The target was the Vibrio type II secretion system pilot lipoprotein GspS-beta: MTSVFRFVGRTLLVAAAIISVGCSSQMDQQRELELLADRRAEILSSGLPVNYGSLSIVRAQAKQNRVILEMLYAGDSTLSAQALYQQAEKYYCSNSEILTTLKQGLVYEIRIRNSRGQITVNELISDSTCNPSAAGS

The starting binder was a 118-residue nanobody: QVQLVESGGGLVQPGGSLRLSCVDSRSISDVDYVNWYRQAPGKERELVAALILIGFIIYADSVKGRFTISRDNAKNTVYLQMRDLKPEDTAVYYCNLRPGRTGEDTPWGQGTQVTVSS

The site joined target helices (including R40, L44, A88, Y91 and Y92) to a largely hydrophobic set of strand residues (including Y52, L55, I57, L69 and M71), with loop residues such as S46 and N95 alongside. The nanobody engaged it mainly through CDR2 and CDR1. Numbering is sequential along each chain, and all mutations are in the binder. Each mutant was compared with the parent, meaning the best design up to that point. All structures and binding effects were computed, not measured, and may be mistaken.

The first mutant combined V34L in CDR1 with L53P and I54D in CDR2. V34 had no stable contact, L53 lay against target I57, L69 and M71 with a backbone hydrogen bond to Y92, and I54 touched target Y92, I98 and Y108. The mutations made for a much worse predicted binder. No reliable pose emerged. Proline may have distorted the loop, although no mutation was isolated.

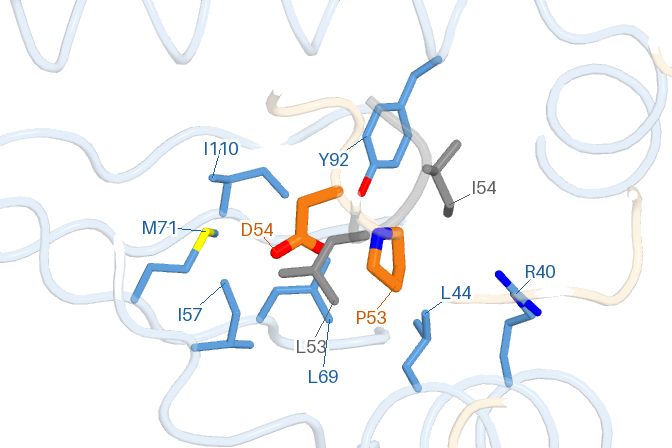
I54D and L53P overlaid on the parent's pose near target L69 and Y92, with old side chains gray, new ones orange and target residues blue. Each close-up shows one of several predicted models, with close polar atoms joined by dashes; the text goes by what most predictions agree on, which may be fewer bonds.

I54E alone replaced the isoleucine beside target Y92, I98 and Y108. Its predicted affinity came out ahead of the parent's. E54 kept the I98 contact and hydrogen-bonded to target N95, although binder S29 and N35 lost their hydrogen bonds. Glutamate probably suited this spot by pairing a nonpolar stem with a polar tip. This mutant became the parent.

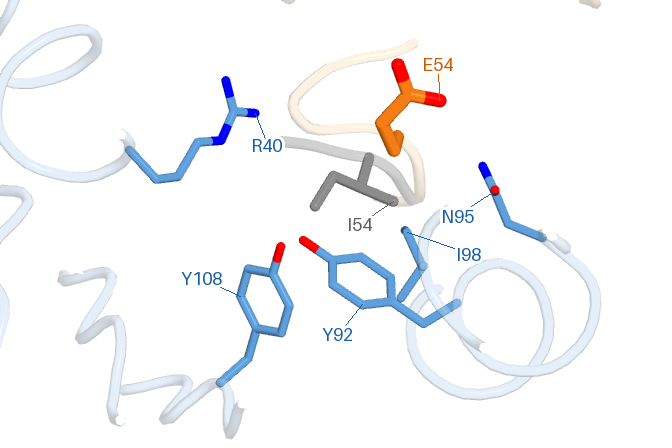
I54E with target R40, Y92, N95 and I98.

G100M added a side chain in CDR3, where glycine had grazed target I43, L44, S46 and G47. Against the parent, it likely lost on binding. M100 rested on target I43, L44 and G47 and formed a backbone hydrogen bond to S46. These added contacts did not explain the loss.

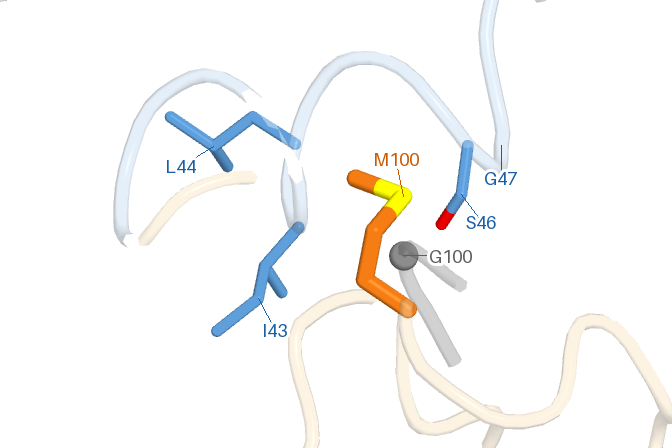
G100M with target I43, L44, S46 and G47.

E54K and G55N were combined in CDR2. E54 had contacted target N95 and I98, while G55 lightly touched target Q87, A88, Y91 and Y92. The pair made for a far weaker binder in the prediction, and no pose could be assigned with confidence. Charge reversal near target R40 or crowding against the helix could have been responsible.

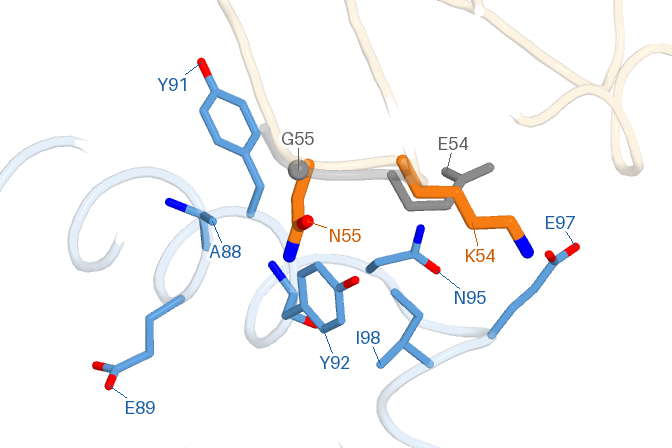
E54K and G55N overlaid on the parent's pose near target Y91, Y92 and N95.

I58S altered the CDR2 residue resting on target L55. The variant's computed affinity came out far behind the parent's. The pose shifted, and S58 instead touched target Y52 and hydrogen-bonded to its backbone. A small polar side chain apparently could not replace the hydrophobic contact.

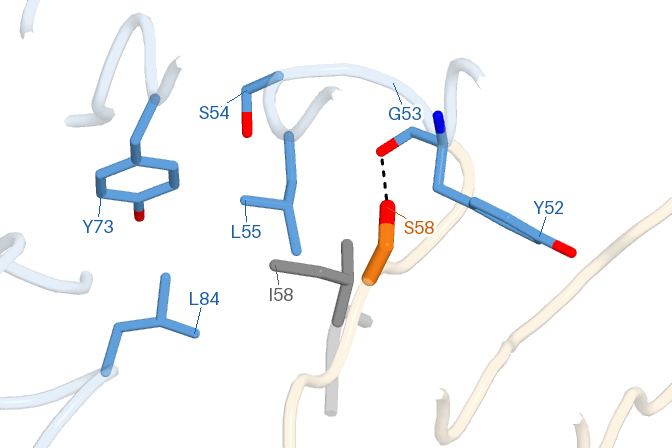
I58S with target Y52 and L55.

I57Y in CDR2 was paired with R101I in CDR3. Binder I57 had touched target Y91, and the R101 backbone had hydrogen-bonded to target S46. The pair likely lost on binding by a wide margin. Y57 still met target Y91 and I101 reached target I43, but binder F56 lost target Y92 and I110. The larger tyrosine may have displaced its neighbor, although R101I could also have contributed.

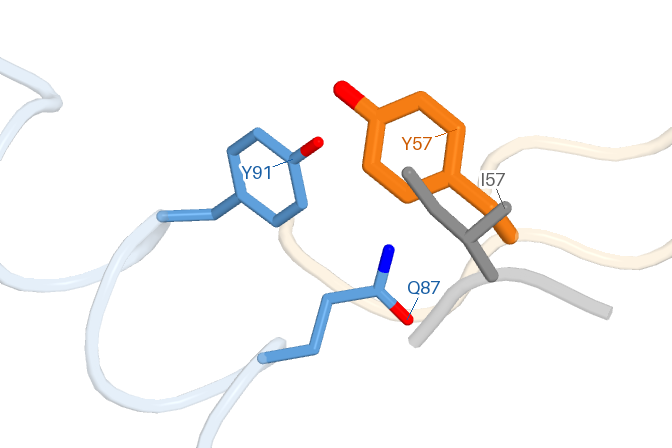
I57Y with target Q87 and Y91.

A50T, G55R and F56L all fell in CDR2. A50 had touched target Y52, G55 had skimmed the helix around target Y91, and F56 had nestled among target L55, M71, L84, A88, Y92 and I110. Together they made for a much poorer modelled binder. It adopted a different pose, with T50 on target R39, R55 salt-bridged to target E32 and L56 on target L36. The altered loop probably no longer fitted its original site.

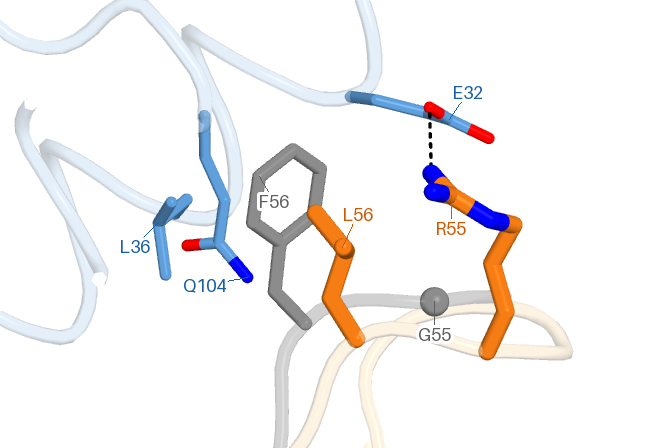
F56L and G55R near target E32 and L36, with the parent overlaid on the new pose.

D32N in CDR1 was paired with I57T in CDR2. D32 had formed a salt bridge with target R40 and touched L44, and binder I57 had rested on target Y91. The variant's expected affinity came out ahead. N32 hydrogen-bonded to the backbone of target I43, and T57 kept the Y91 contact. Binder Y33 and N35 gained hydrogen bonds to target S46 and Y52, and binder F56 reached target L69. Better seating may have outweighed the lost salt bridge, but neither mutation could be credited alone. Both were carried forward.

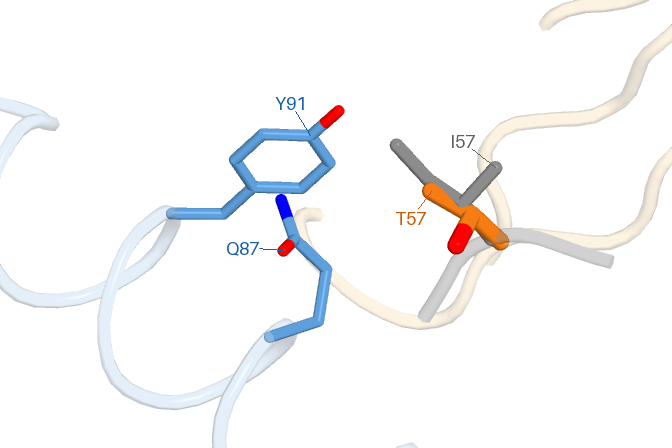
I57T with target Q87 and Y91.

Y33F in CDR1 was combined with I52T in CDR2. Y33 had hydrogen-bonded to the backbone of target S46 and lain against G47, V50 and Y52, while I52 touched target Y52 and I57. Against the parent, the pair likely lost heavily on binding, and no dependable pose was found. Placing a polar threonine against a hydrophobic strand surface was one plausible cause.

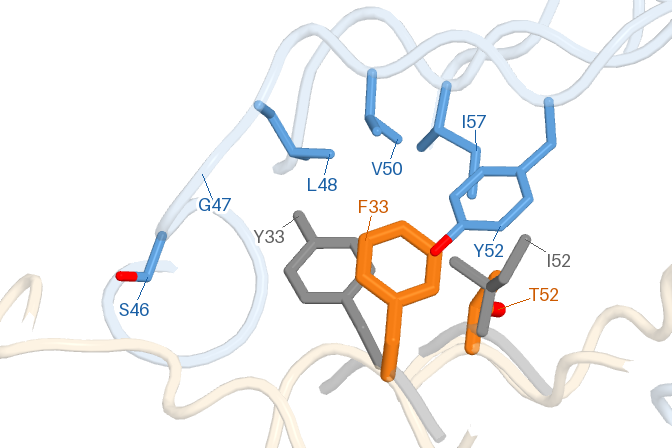
Y33F and I52T overlaid on the parent's pose near target S46, Y52 and I57.

The next mutant carried Y33N, L53R and E54R. Y33 had covered target G47, V50 and Y52, and L53 had sat among target L44, L48, I57 and L69. E54 by now had a salt bridge with target R40 besides its bond to N95. The mutations made for a far worse predicted binder, without a credible pose. A buried charge at position 53 and repulsion from target R40 at position 54 were both possible reasons.

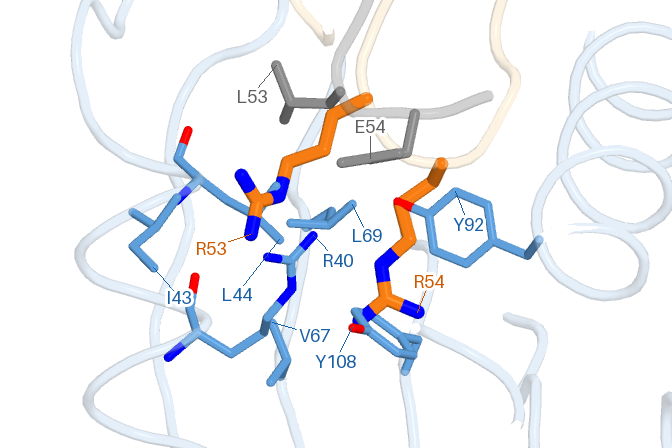
E54R and L53R overlaid on the parent's pose near target R40, L44 and L69.

Y33L, F56E and G100D spanned all three CDRs. Y33 had contacted target S46, G47, V50 and Y52, F56 had filled the space between target L69, M71, A88, Y92 and I110, and G100 had brushed target S46 and G47. Computed affinity fell far behind the parent's, and the pose was unresolved. Burying a carboxylate in the nonpolar pocket was probably costly, although its effect was not separated from the others.

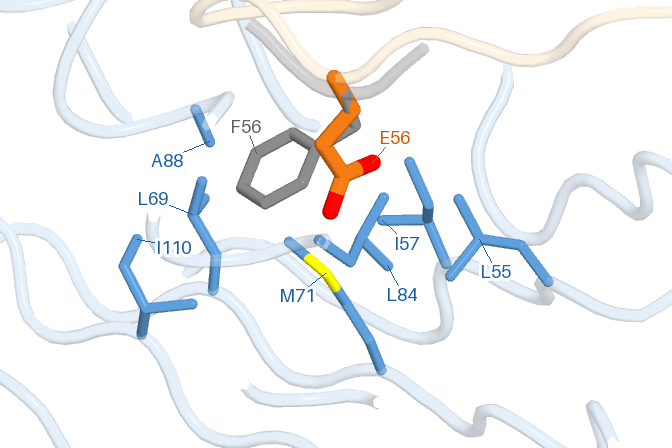
F56E overlaid on the parent's pose near target L69, M71, A88 and I110.

Y33V, G55V and F56V placed valine at the contact with target V50 and Y52, beside target Y91, and in the pocket at target M71, respectively. This mutant likely lost on binding. The pose shifted, leaving V33 on target Y52, V55 on target I57, L69 and M71, and V56 on target L55, M71 and L84. Binder L53 and E54 lost their hydrogen bonds to target Y92 and N95. The valines seemed to preserve hydrophobic packing at the expense of the loop's polar contacts.

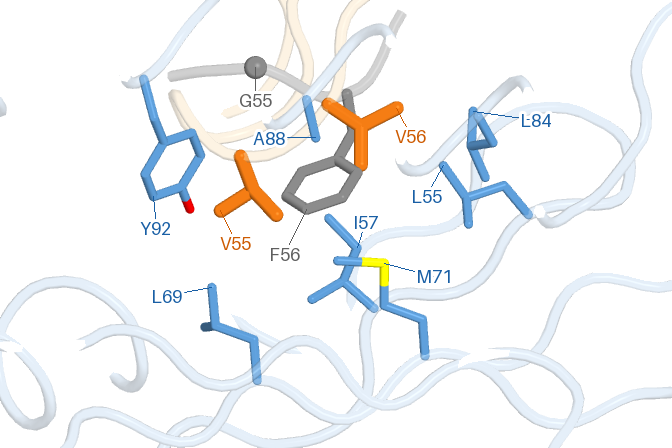
F56V and G55V with target L55, I57, L69 and M71.

L53I and G55H changed the leucine among target L44, L48, I57 and L69 and the glycine beside target Y91 and Y92. They made for a much weaker binder in the model, with no trustworthy pose. Branching near the backbone at position 53, or a ring in place of glycine, may have prevented a close fit.

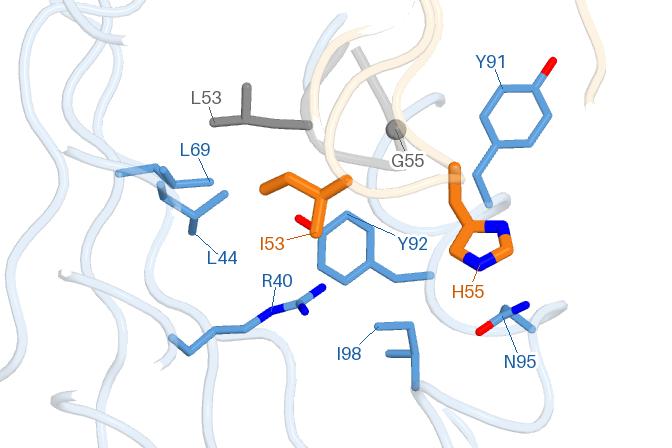
L53I and G55H with target L44, L69, Y91 and Y92.

L53P and E54L were combined with E104R in CDR3. L53 had supplied hydrophobic packing and a backbone bond to target Y92, E54 had engaged target R40 and N95, and E104 had no lasting contact. Predicted affinity came out far behind, and the binder could not be placed reliably. Proline lacks a backbone NH and leucine cannot form a salt bridge, so both CDR2 mutations may have removed polar anchors.

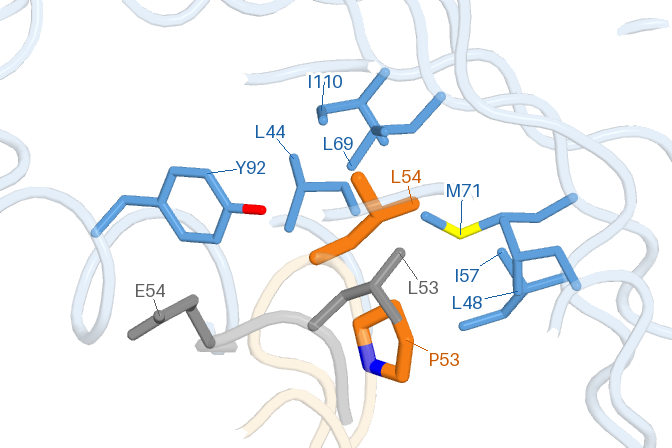
E54L and L53P overlaid on the parent's pose near target L44, L69 and Y92.

G100R replaced the glycine lightly touching target S46 and G47. Against the parent, it likely lost on binding by a large margin. R100 found no stable partner, while binder E54 lost its bond to target N95 and binder Y33 and F56 lost some packing. Taken with G100M, this suggested that CDR3 needed glycine's small size or flexibility here.

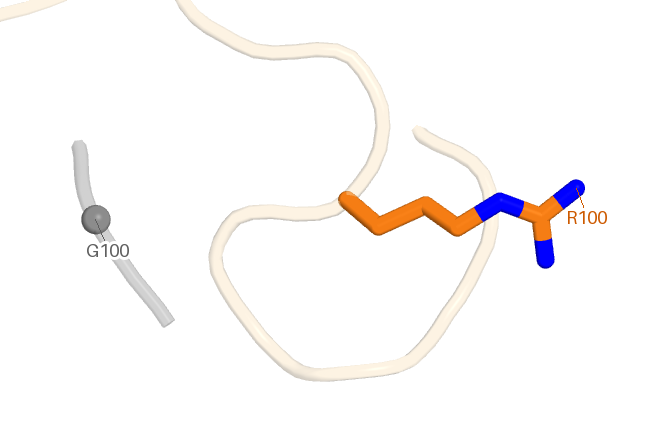
G100R, with the parent overlaid on the new pose and no target residue close enough to be drawn.

N32R replaced the asparagine bonded to the backbone of target I43. It made for a worse predicted binder. R32 touched target I43 but lost the hydrogen bond and lay close to target R40, and binder Y33 lost its bond to target S46. Repulsion between the arginines probably contributed.

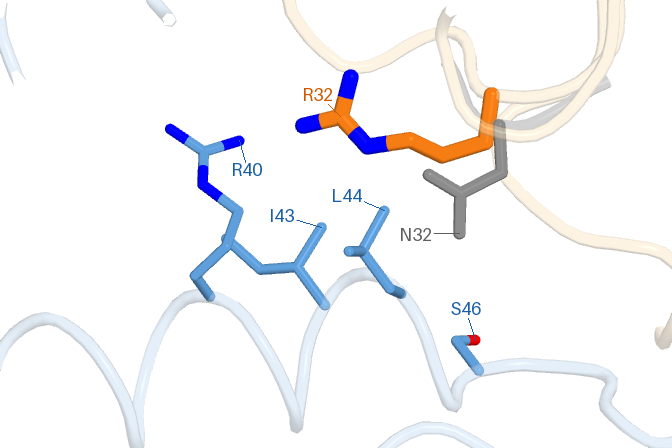
N32R with target R40, I43, L44 and S46.

S29A and Y33F in CDR1 were combined with P99R in CDR3. S29 had grazed target E97, Y33 had bonded to target S46 and covered G47, V50 and Y52, and P99 had no persistent contact. The variant's modelled affinity came out ahead. A29 and R99 made no stable contacts, but F33 extended its packing to target L48, and binder N32 gained bonds to the backbone of target L44 and S46. Asparagine may have taken over the lost hydroxyl's role, though no mutation was isolated. The result also pointed to I52T as the likelier liability in the earlier Y33F pair. All three mutations were carried forward.

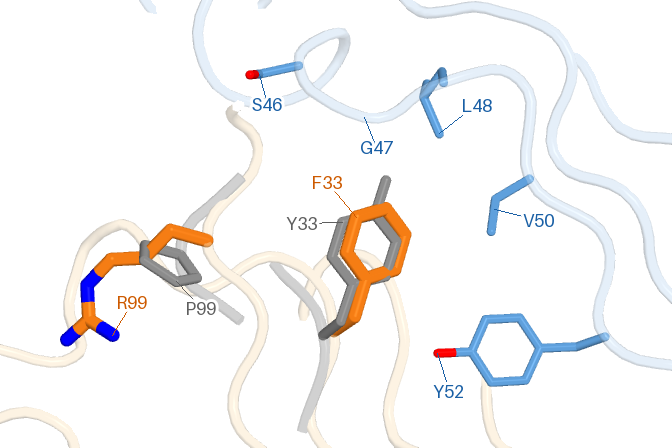
Y33F and P99R with target S46, G47, L48, V50 and Y52.

I52V and L53V in CDR2 were combined with R98M in CDR3. I52 had touched target Y52 and I57, L53 had contacted target L44, L48, I57, L69 and Y92, and R98 had skimmed target V50. The mutant likely lost heavily on binding. V52 kept its partners and M98 had none. V53 retained only target I57 and the backbone bond to Y92, and binder E54 lost its bond to target N95. Valine was probably too short to fill leucine's space, although the other mutations may have mattered.

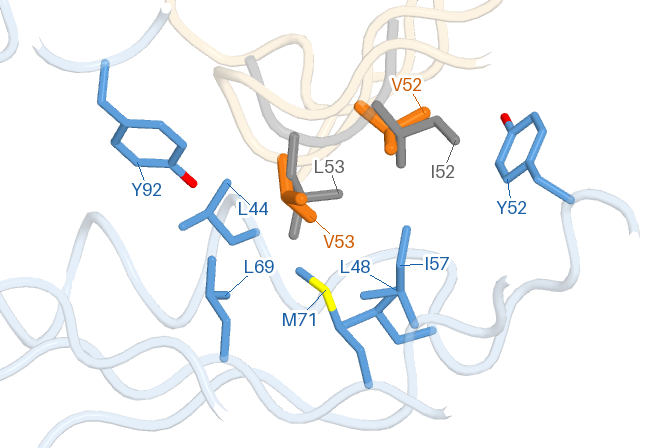
L53V and I52V with target L44, L48, Y52, I57 and L69.

The best design overall carried S29A, D32N, Y33F, I54E, I57T and P99R. It had a confidently modelled interface and was predicted to bind far better than the starting nanobody.

Its sequence was: QVQLVESGGGLVQPGGSLRLSCVDSRSIADVNFVNWYRQAPGKERELVAALILEGFTIYADSVKGRFTISRDNAKNTVYLQMRDLKPEDTAVYYCNLRRGRTGEDTPWGQGTQVTVSS

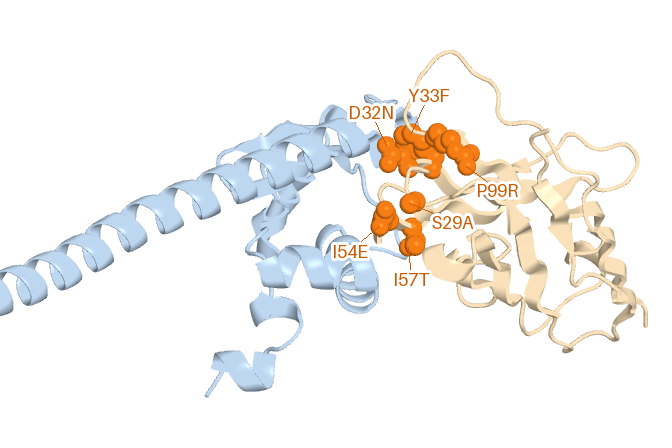
The final complex, with the target pale blue, the binder pale orange and side chains that differ from the start as orange spheres.

The predictions favored a hydrophobic CDR2 core with polar contacts around it. That core comprised binder I52 against target Y52 and I57, binder L53 among target L44, L48, I57 and L69, binder F56 in the pocket formed by target L69, M71, A88, Y92 and I110, and binder I58 on target L55. At the edge, they favored glutamate at position 54 for target R40 and N95, and threonine at 57, which touched target Y91 and hydrogen-bonded to Q87. In CDR1, they favored asparagine at 32 for the backbone of target I43, L44 and S46, and an aromatic ring at 33 over target G47, L48, V50 and Y52. They disfavored shorter, polar or charged residues in the core, positive charge near target R40, and replacement of the binder's glycines at 55 and 100. Single mutations supported the preferences at positions 32, 54, 58 and 100, while the rest were inferred from combined mutations and remained less certain.